# Binder design against an ACT domain-containing protein from Planctomycetia

This site posed a problem of mixed chemistry. Its strands presented aromatic and aliphatic side chains right beside arginines and a lysine, so a binder had to cover nonpolar surface while accommodating nearby positive charge. The target was an ACT domain-containing protein from Planctomycetia, possibly a single domain of it, and the starting design was a 65-residue helical minibinder. All structures and binding effects described here came from computation, not measurement.

Target sequence: MKIKQLSVYLQNEPGHLSSVCRMLANANIDILTLSLADTQQFGMLRLIVKDWEPAMKLLQEAGCIVKTVDVVATEIADQPGGLAYILGIIEEANLNVEYMYAFTSHVREKAILVFRFNDPDAAVDLLHEKGVNVFGSVDLYDLI

Starting binder: GLQDIINYLKEKIKELEEIIKNSPEYTPEYKELLEMVIDVIKSGDEKKVKAMREALESFFKALRQ

Structure prediction before any mutation:
């Protein structure tokens, strides 16, 4: 199963990130997690939110450049080496990972990895085959 | 006109592809930007097309400095 991430282009100017976050807060849109990649010329803000459709509409109406991206969310085993195990599976299968980030759920008190794969359907099939828990949208949003 | 802005965006796709080739450290971020440019062109939405032109003009100006 795949979930929706929002990717937001950030101009290299002061206050753009805080303005985006403030718009979401004013609309009562909770951010499950975020990742910011800053290239010195621009930033790419990657957001997981429960209500992604109204969040996307809100940001687009404000003039932001926003797109959806399909990502795969999986649980790290609650033991040493849990991350290495998942990364080993991905590496041995030669799956291409564009990027990844992680967050902790307060509800489950476990780390969740978010991956962008070049071939997300193949990644989901592999992770299921290896017994790794893959979150759908409903399951993931229950962790907020 | 709108087609002139779309032609500008198409030319900038080529420049972004060259940056990706020469800048492996931030390849995923540049690829996401490229995807956004392509999506905006496909949309044909005048507001989105103009916003993307302004973003890329600012980006390429900053890159040359």
């Amino acid at each position: 199963m795949k979930i929706k991430q929002l990717s937001v282009y950030l101009q290299n100017e002061p206050g753009h990130l805080s303005s985006v976050c403030r718009m979401l807060a004013n609309a009562n849109i909770d951010i499950l997690t975020l990742s910011l990649a800053d290239t010195q010329q621009f930033g790419m803000l990657r957001l997981i939110v429960k209500d992604w459709e109204p969040a996307m509409k809100l940001l687009q109406e404000a003039g932001c450049i926003v797109k959806t991206v399909d990502v795969v969310a999986t649980e790290i085993a609650d033991q040493p080496g849990g991350l290495a195990y998942i990364l080993g599976i991905i590496e041995e299968a030669n799956l291409n990972v564009e990027y990844m980030y992680a967050f902790t759920s307060h509800v489950r008190e476990k780390a969740i990895l978010v991956f962008r794969f070049n071939d997300p359907d193949a990644a989901v099939d592999l992770l299921h085959e290896k017994g790794v828990n893959v979150f759908g949208s409903v399951d993931l949003y229950d962790l907020i | 006109g709108l087609q002139d802005i779309i032609n500008y965006l198409k030319e900038k796709i080529k420049e972004l592809e060259e940056i990706i080739k020469n800048s492996p450290e931030y390849t995923p971020e540049y690829k996401e930007l490229l995807e956004m440019v392509i999506d905006v062109i496909k949309s044909g939405d005048e507001k989105k097309v103009k916003a993307m032109r302004e973003a890329l003009e600012s980006f390429f100006k900053a890159l040359r400095q």

The binder met the target mainly through its helices 2 and 3. Each step edited the running best and was compared with it.

## The middle of helix 2

In step 1, editing the binder by E32K was predicted to make it bind far less strongly. The glutamate had hydrogen-bonded to target S7 and Y99, rested against M44 and Y99, and formed salt bridges with R46 and R116. With lysine, no reliable bound arrangement emerged, plausibly because a positive charge now faced the arginines.

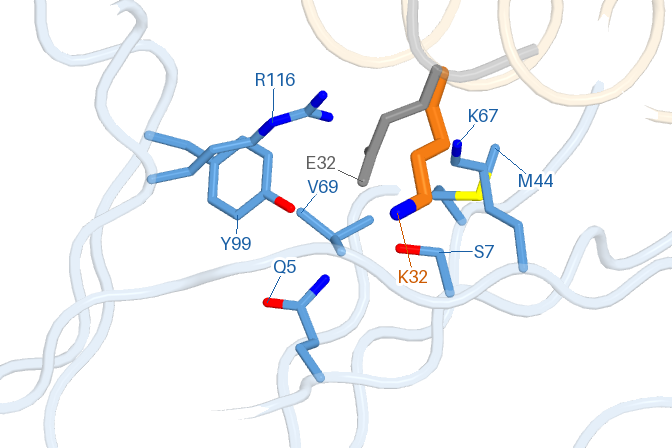
E32K, overlaid on the earlier design's pose near target S7, M44, Y99 and R116, with the old side chain gray, the new one orange and target residues blue. Throughout, dashed lines are the polar contacts of just the one model drawn; the discussion ignores those that don't recur across predictions.

The M36Y variant of step 2 showed far poorer predicted binding. The methionine had nestled among target S7, V8, Y9, M44, I65 and K67, whereas the tyrosine variant could not be placed with confidence. A rigid ring probably could not follow this surface as a flexible chain did.

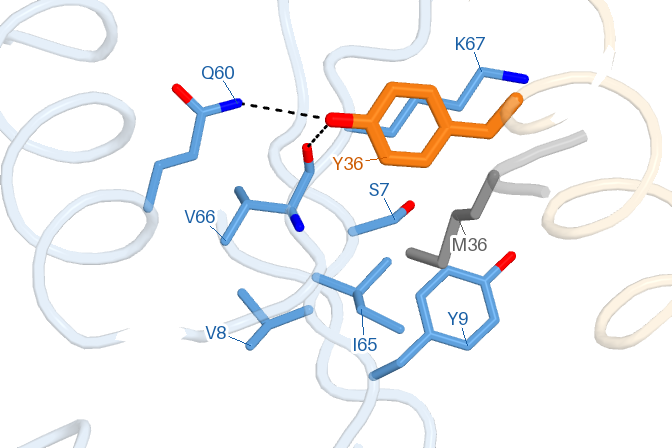
M36Y with target S7, V8, Y9, I65 and K67.

Step 3 assessed M36F, and the modelled binder fell far short of the running best. Phenylalanine reached target V66 but left V8 and Y9, and binder E32 lost its hydrogen bond to target S7. Since the ring fared badly with or without a hydroxyl, its shape and bulk were the likely obstacle.

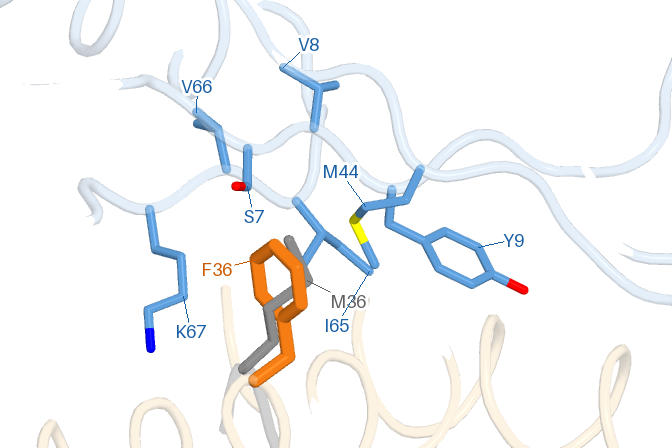
M36F with target S7, Y9, M44, I65 and V66.

With E32D in step 4, the binder was expected to bind less strongly. Aspartate kept the salt bridge to target R116 and added one to K67, but no longer engaged S7, M44, R46 or Y99. Negative charge alone seemed insufficient without glutamate's extra methylene to carry it into place.

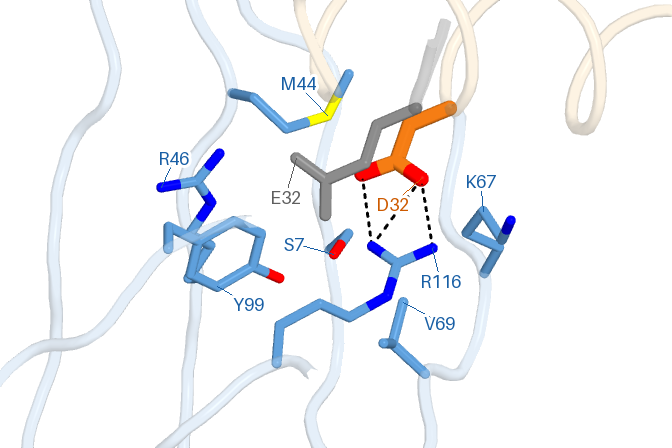
E32D with target S7, R46, K67, Y99 and R116.

## The start of helix 3

The K48R variant of step 5 showed better predicted binding. Lysine had only grazed target Q60, and arginine lay more fully against it, while the salt bridge from binder D39 to target K67 disappeared. These small changes offered no clear explanation for the gain. K48R was carried forward in the new running best.

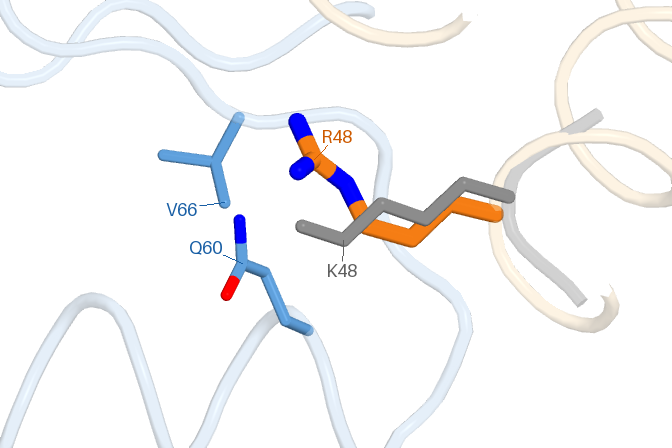
K48R with target Q60 and V66.

## The acidic face of helix 2

Step 6 assessed E32D again, now alongside R48, and the modelled binder underperformed the running best. Aspartate once more paired with target K67 and R116, giving up R46 and the hydrogen bonds to S7 and Y99. The repeat supported the inference that reach mattered here.

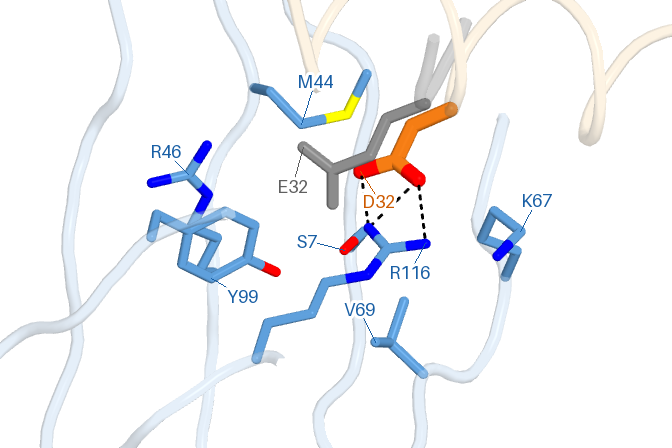
E32D with target S7, M44, R46, K67, Y99 and R116.

Edited by D39E in step 7, the binder was predicted to bind about as strongly as before. Aspartate had only brushed target K67, whereas the longer glutamate lay along it and formed a salt bridge. That pairing may have added little because other binder acids already lay near the lysine. D39 stayed.

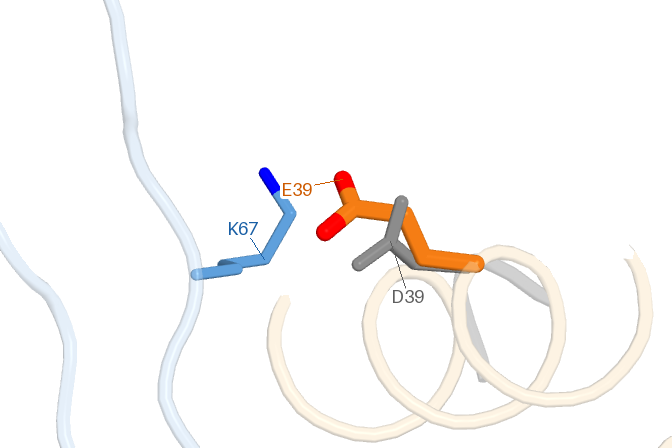
D39E with target K67.

Step 8's E35Q variant showed poorer computed binding. Glutamine preserved the contact with target K67 but, being neutral, lost the salt bridge to R116. As the two side chains are similar in size, charge was the likely difference, although contacts also shifted around binder Y26 and Y30.

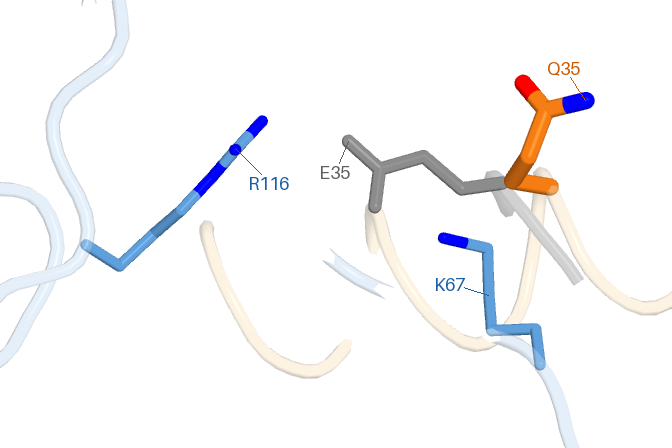
E35Q with target K67 and R116.

## The start of helix 2

Step 9 assessed E29F, and the binder was predicted to underperform the running best. Glutamate had lain against target A37, T39, F42 and R46, forming a salt bridge with the arginine. Phenylalanine kept T39 and F42 and reached Y9, G43 and M44, but left A37 and R46. The new packing apparently did not repay the lost charge pair.

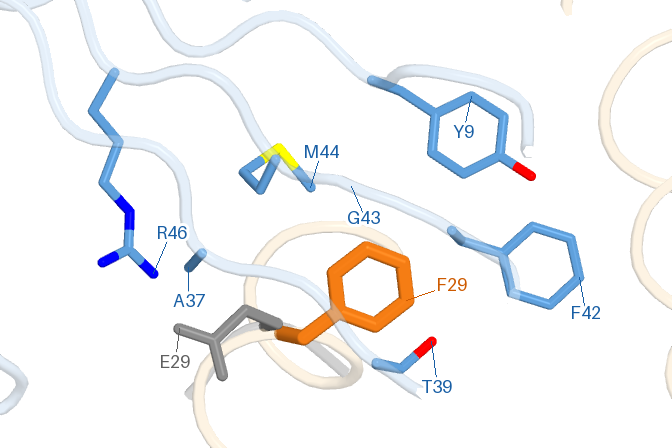
E29F with target Y9, T39, F42, M44 and R46.

In step 10, E29Y was expected to make the binder hold the target far less strongly. Tyrosine retained only the contact with target T39. Both aromatics sacrificed the R46 salt bridge and cost binder Y26 its hold on target E98, but tyrosine gained no packing in return, perhaps because its hydroxyl was hard to accommodate.

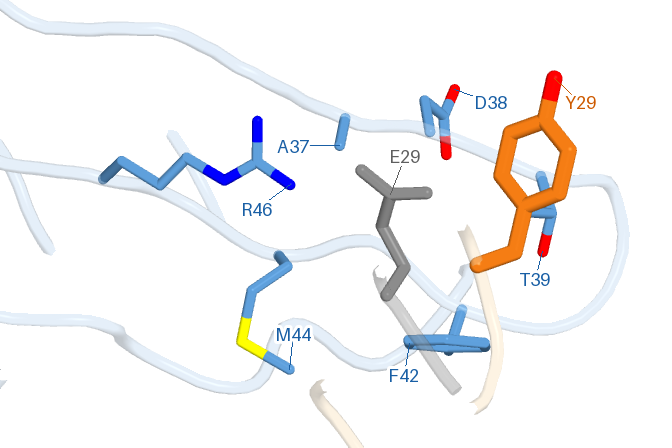
E29Y with target A37, T39, F42 and R46.

## The edges of the site

The K47N variant of step 11 showed essentially unchanged predicted binding. This helix 3 lysine had donated a hydrogen bond to the backbone of target E61, and the shorter asparagine made no lasting contact. The bond was probably worth little at the rim, where water could replace it. K47 was retained.

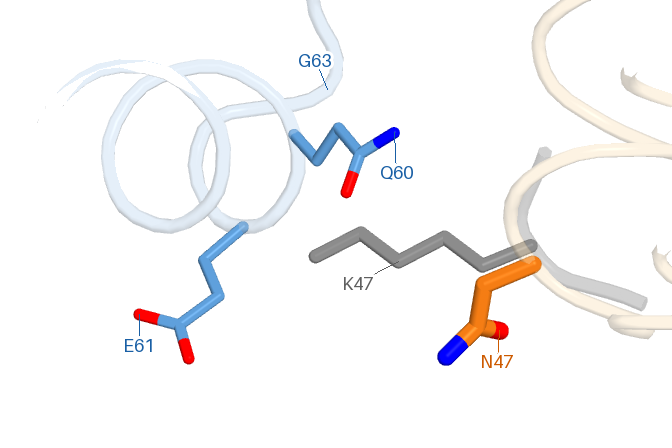
K47N with target Q60, E61 and G63.

Step 12 assessed T27I, and the modelled binder outperformed the running best. Threonine, in the loop before helix 2, had made no consistent target contact. Isoleucine just reached target T39, and binder D39 regained its salt bridge with target K67. So light a touch hardly explained the result, and an indirect effect on the loop or helix was possible. T27I joined K48R in the running best.

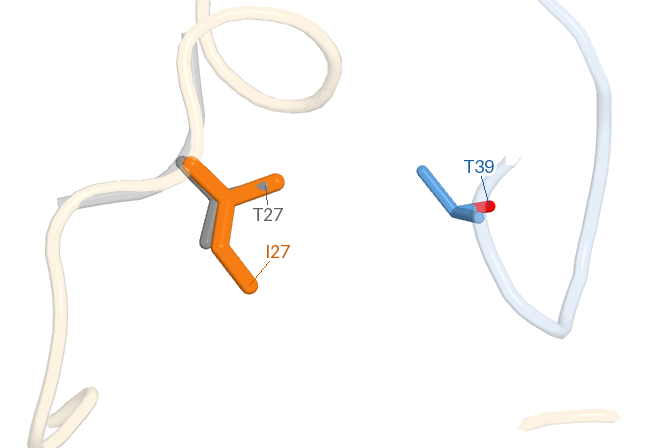
T27I with target T39.

## Helix 2 opposite target R116

With E35T in step 13, the binder was predicted to bind less strongly. Threonine still touched target K67 but could not form the salt bridge to R116, and binder E32 also lost its pairing with that arginine. Threonine's low helix propensity may have contributed, but the feature it shared with glutamine was the missing charge.

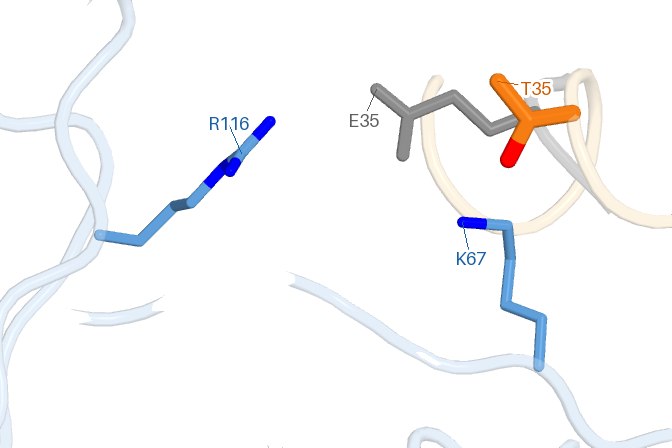
E35T with target K67 and R116.

## Helix 3 and the loop before helix 2

Step 14's V49L variant showed about the same computed binding. Neither valine nor leucine made sustained contact with the target from this helix 3 position, so the extra methylene presumably had little to act on. V49 remained.

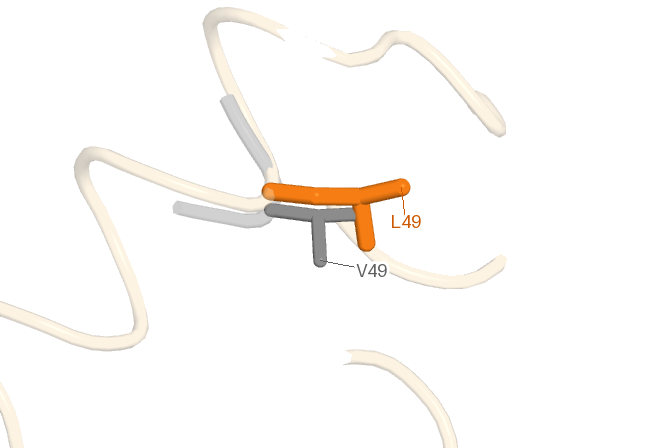
V49L, with no target residue close enough to be drawn.

Step 15 assessed R48A, and the binder was predicted to perform like the running best. Arginine had by then only skimmed target Q60 and V66, and alanine made no stable contact. This argued against crediting the earlier K48R gain to arginine's contact with Q60. R48 was kept.

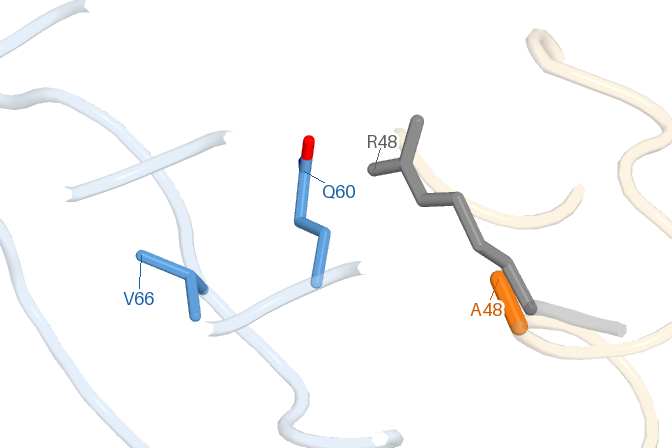
R48A with target Q60 and V66.

Edited by Y26S in step 16, the binder was expected to bind roughly as strongly as before. The loop tyrosine had leaned on target E98 and hydrogen-bonded to it, and serine did neither. Those contacts appeared dispensable, suggesting that their loss had not driven the results at binder positions 29 and 35. Y26 stayed.

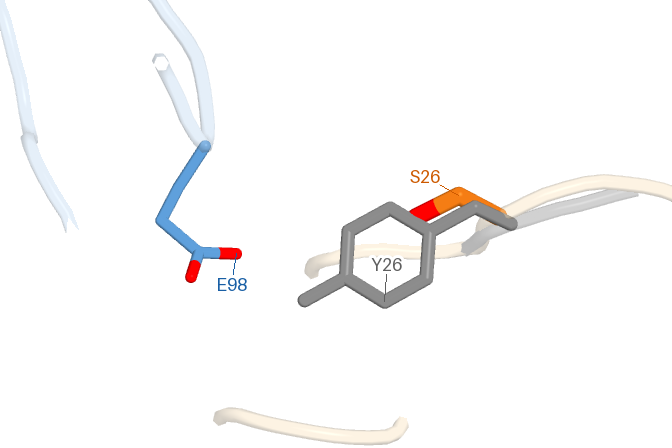
Y26S with target E98.

The F59Q variant of step 17 showed poorer predicted binding. The helix 3 phenylalanine had covered target Q41 and F42. Glutamine still touched F42 and gained a hydrogen bond to Y9, but left Q41, as did binder A62, and binder Y30 lost its hydrogen bond to that residue. A broad nonpolar ring seemed to suit this target loop better than an amide.

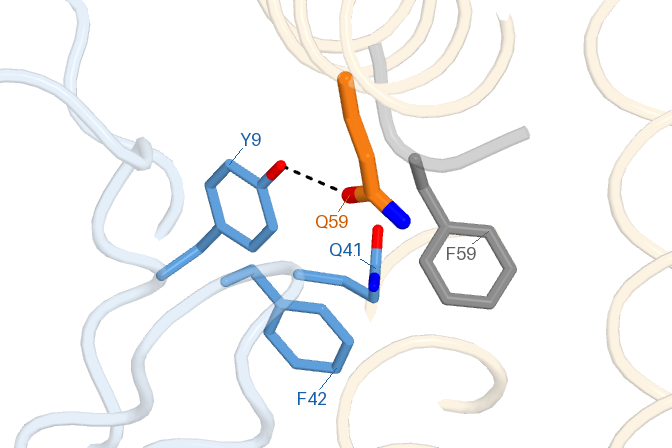
F59Q with target Y9, Q41 and F42.

## The interface as a whole

The best design overall was T27I/K48R, which had a confidently modelled interface and was predicted to bind better than the start.

Final binder: GLQDIINYLKEKIKELEEIIKNSPEYIPEYKELLEMVIDVIKSGDEKRVKAMREALESFFKALRQ

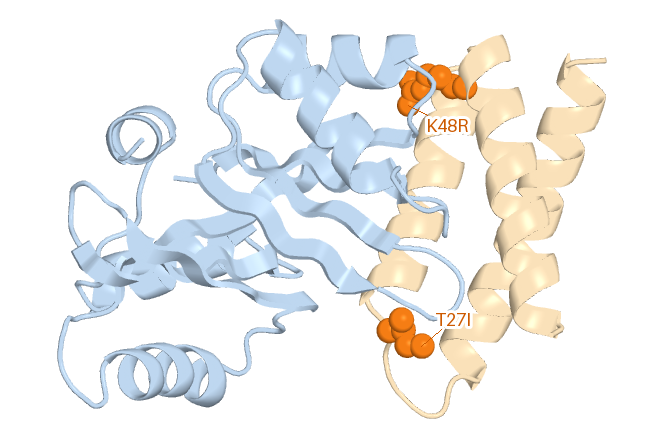
The final complex, with the target pale blue, the binder pale orange and the side chains of edits T27I/K48R as orange spheres.

The predictions favored a binder whose helix 2 placed acids against the target's arginines: E29 at R46, E35 at R116, and E32 at both, with enough length to hydrogen-bond to target S7 and Y99. They also favored a flexible methionine at binder position 36, among target V8, Y9, M44 and I65, and phenylalanine at 59 over target Q41 and F42. Binder Y30, L33, M52 and A55 contacted the same region but were never varied.

The periphery was more permissive. Binder I27 and R48 were favored over the original residues for reasons the contacts left unclear, and alanine served about as well at 48. The edits tried at 26, 39, 47 and 49 made little predicted difference. The changes to avoid, by these predictions, were reversing or shortening the acid at 32, neutralizing 35, placing aromatic rings at 29 or 36, and trading the ring at 59 for a polar amide.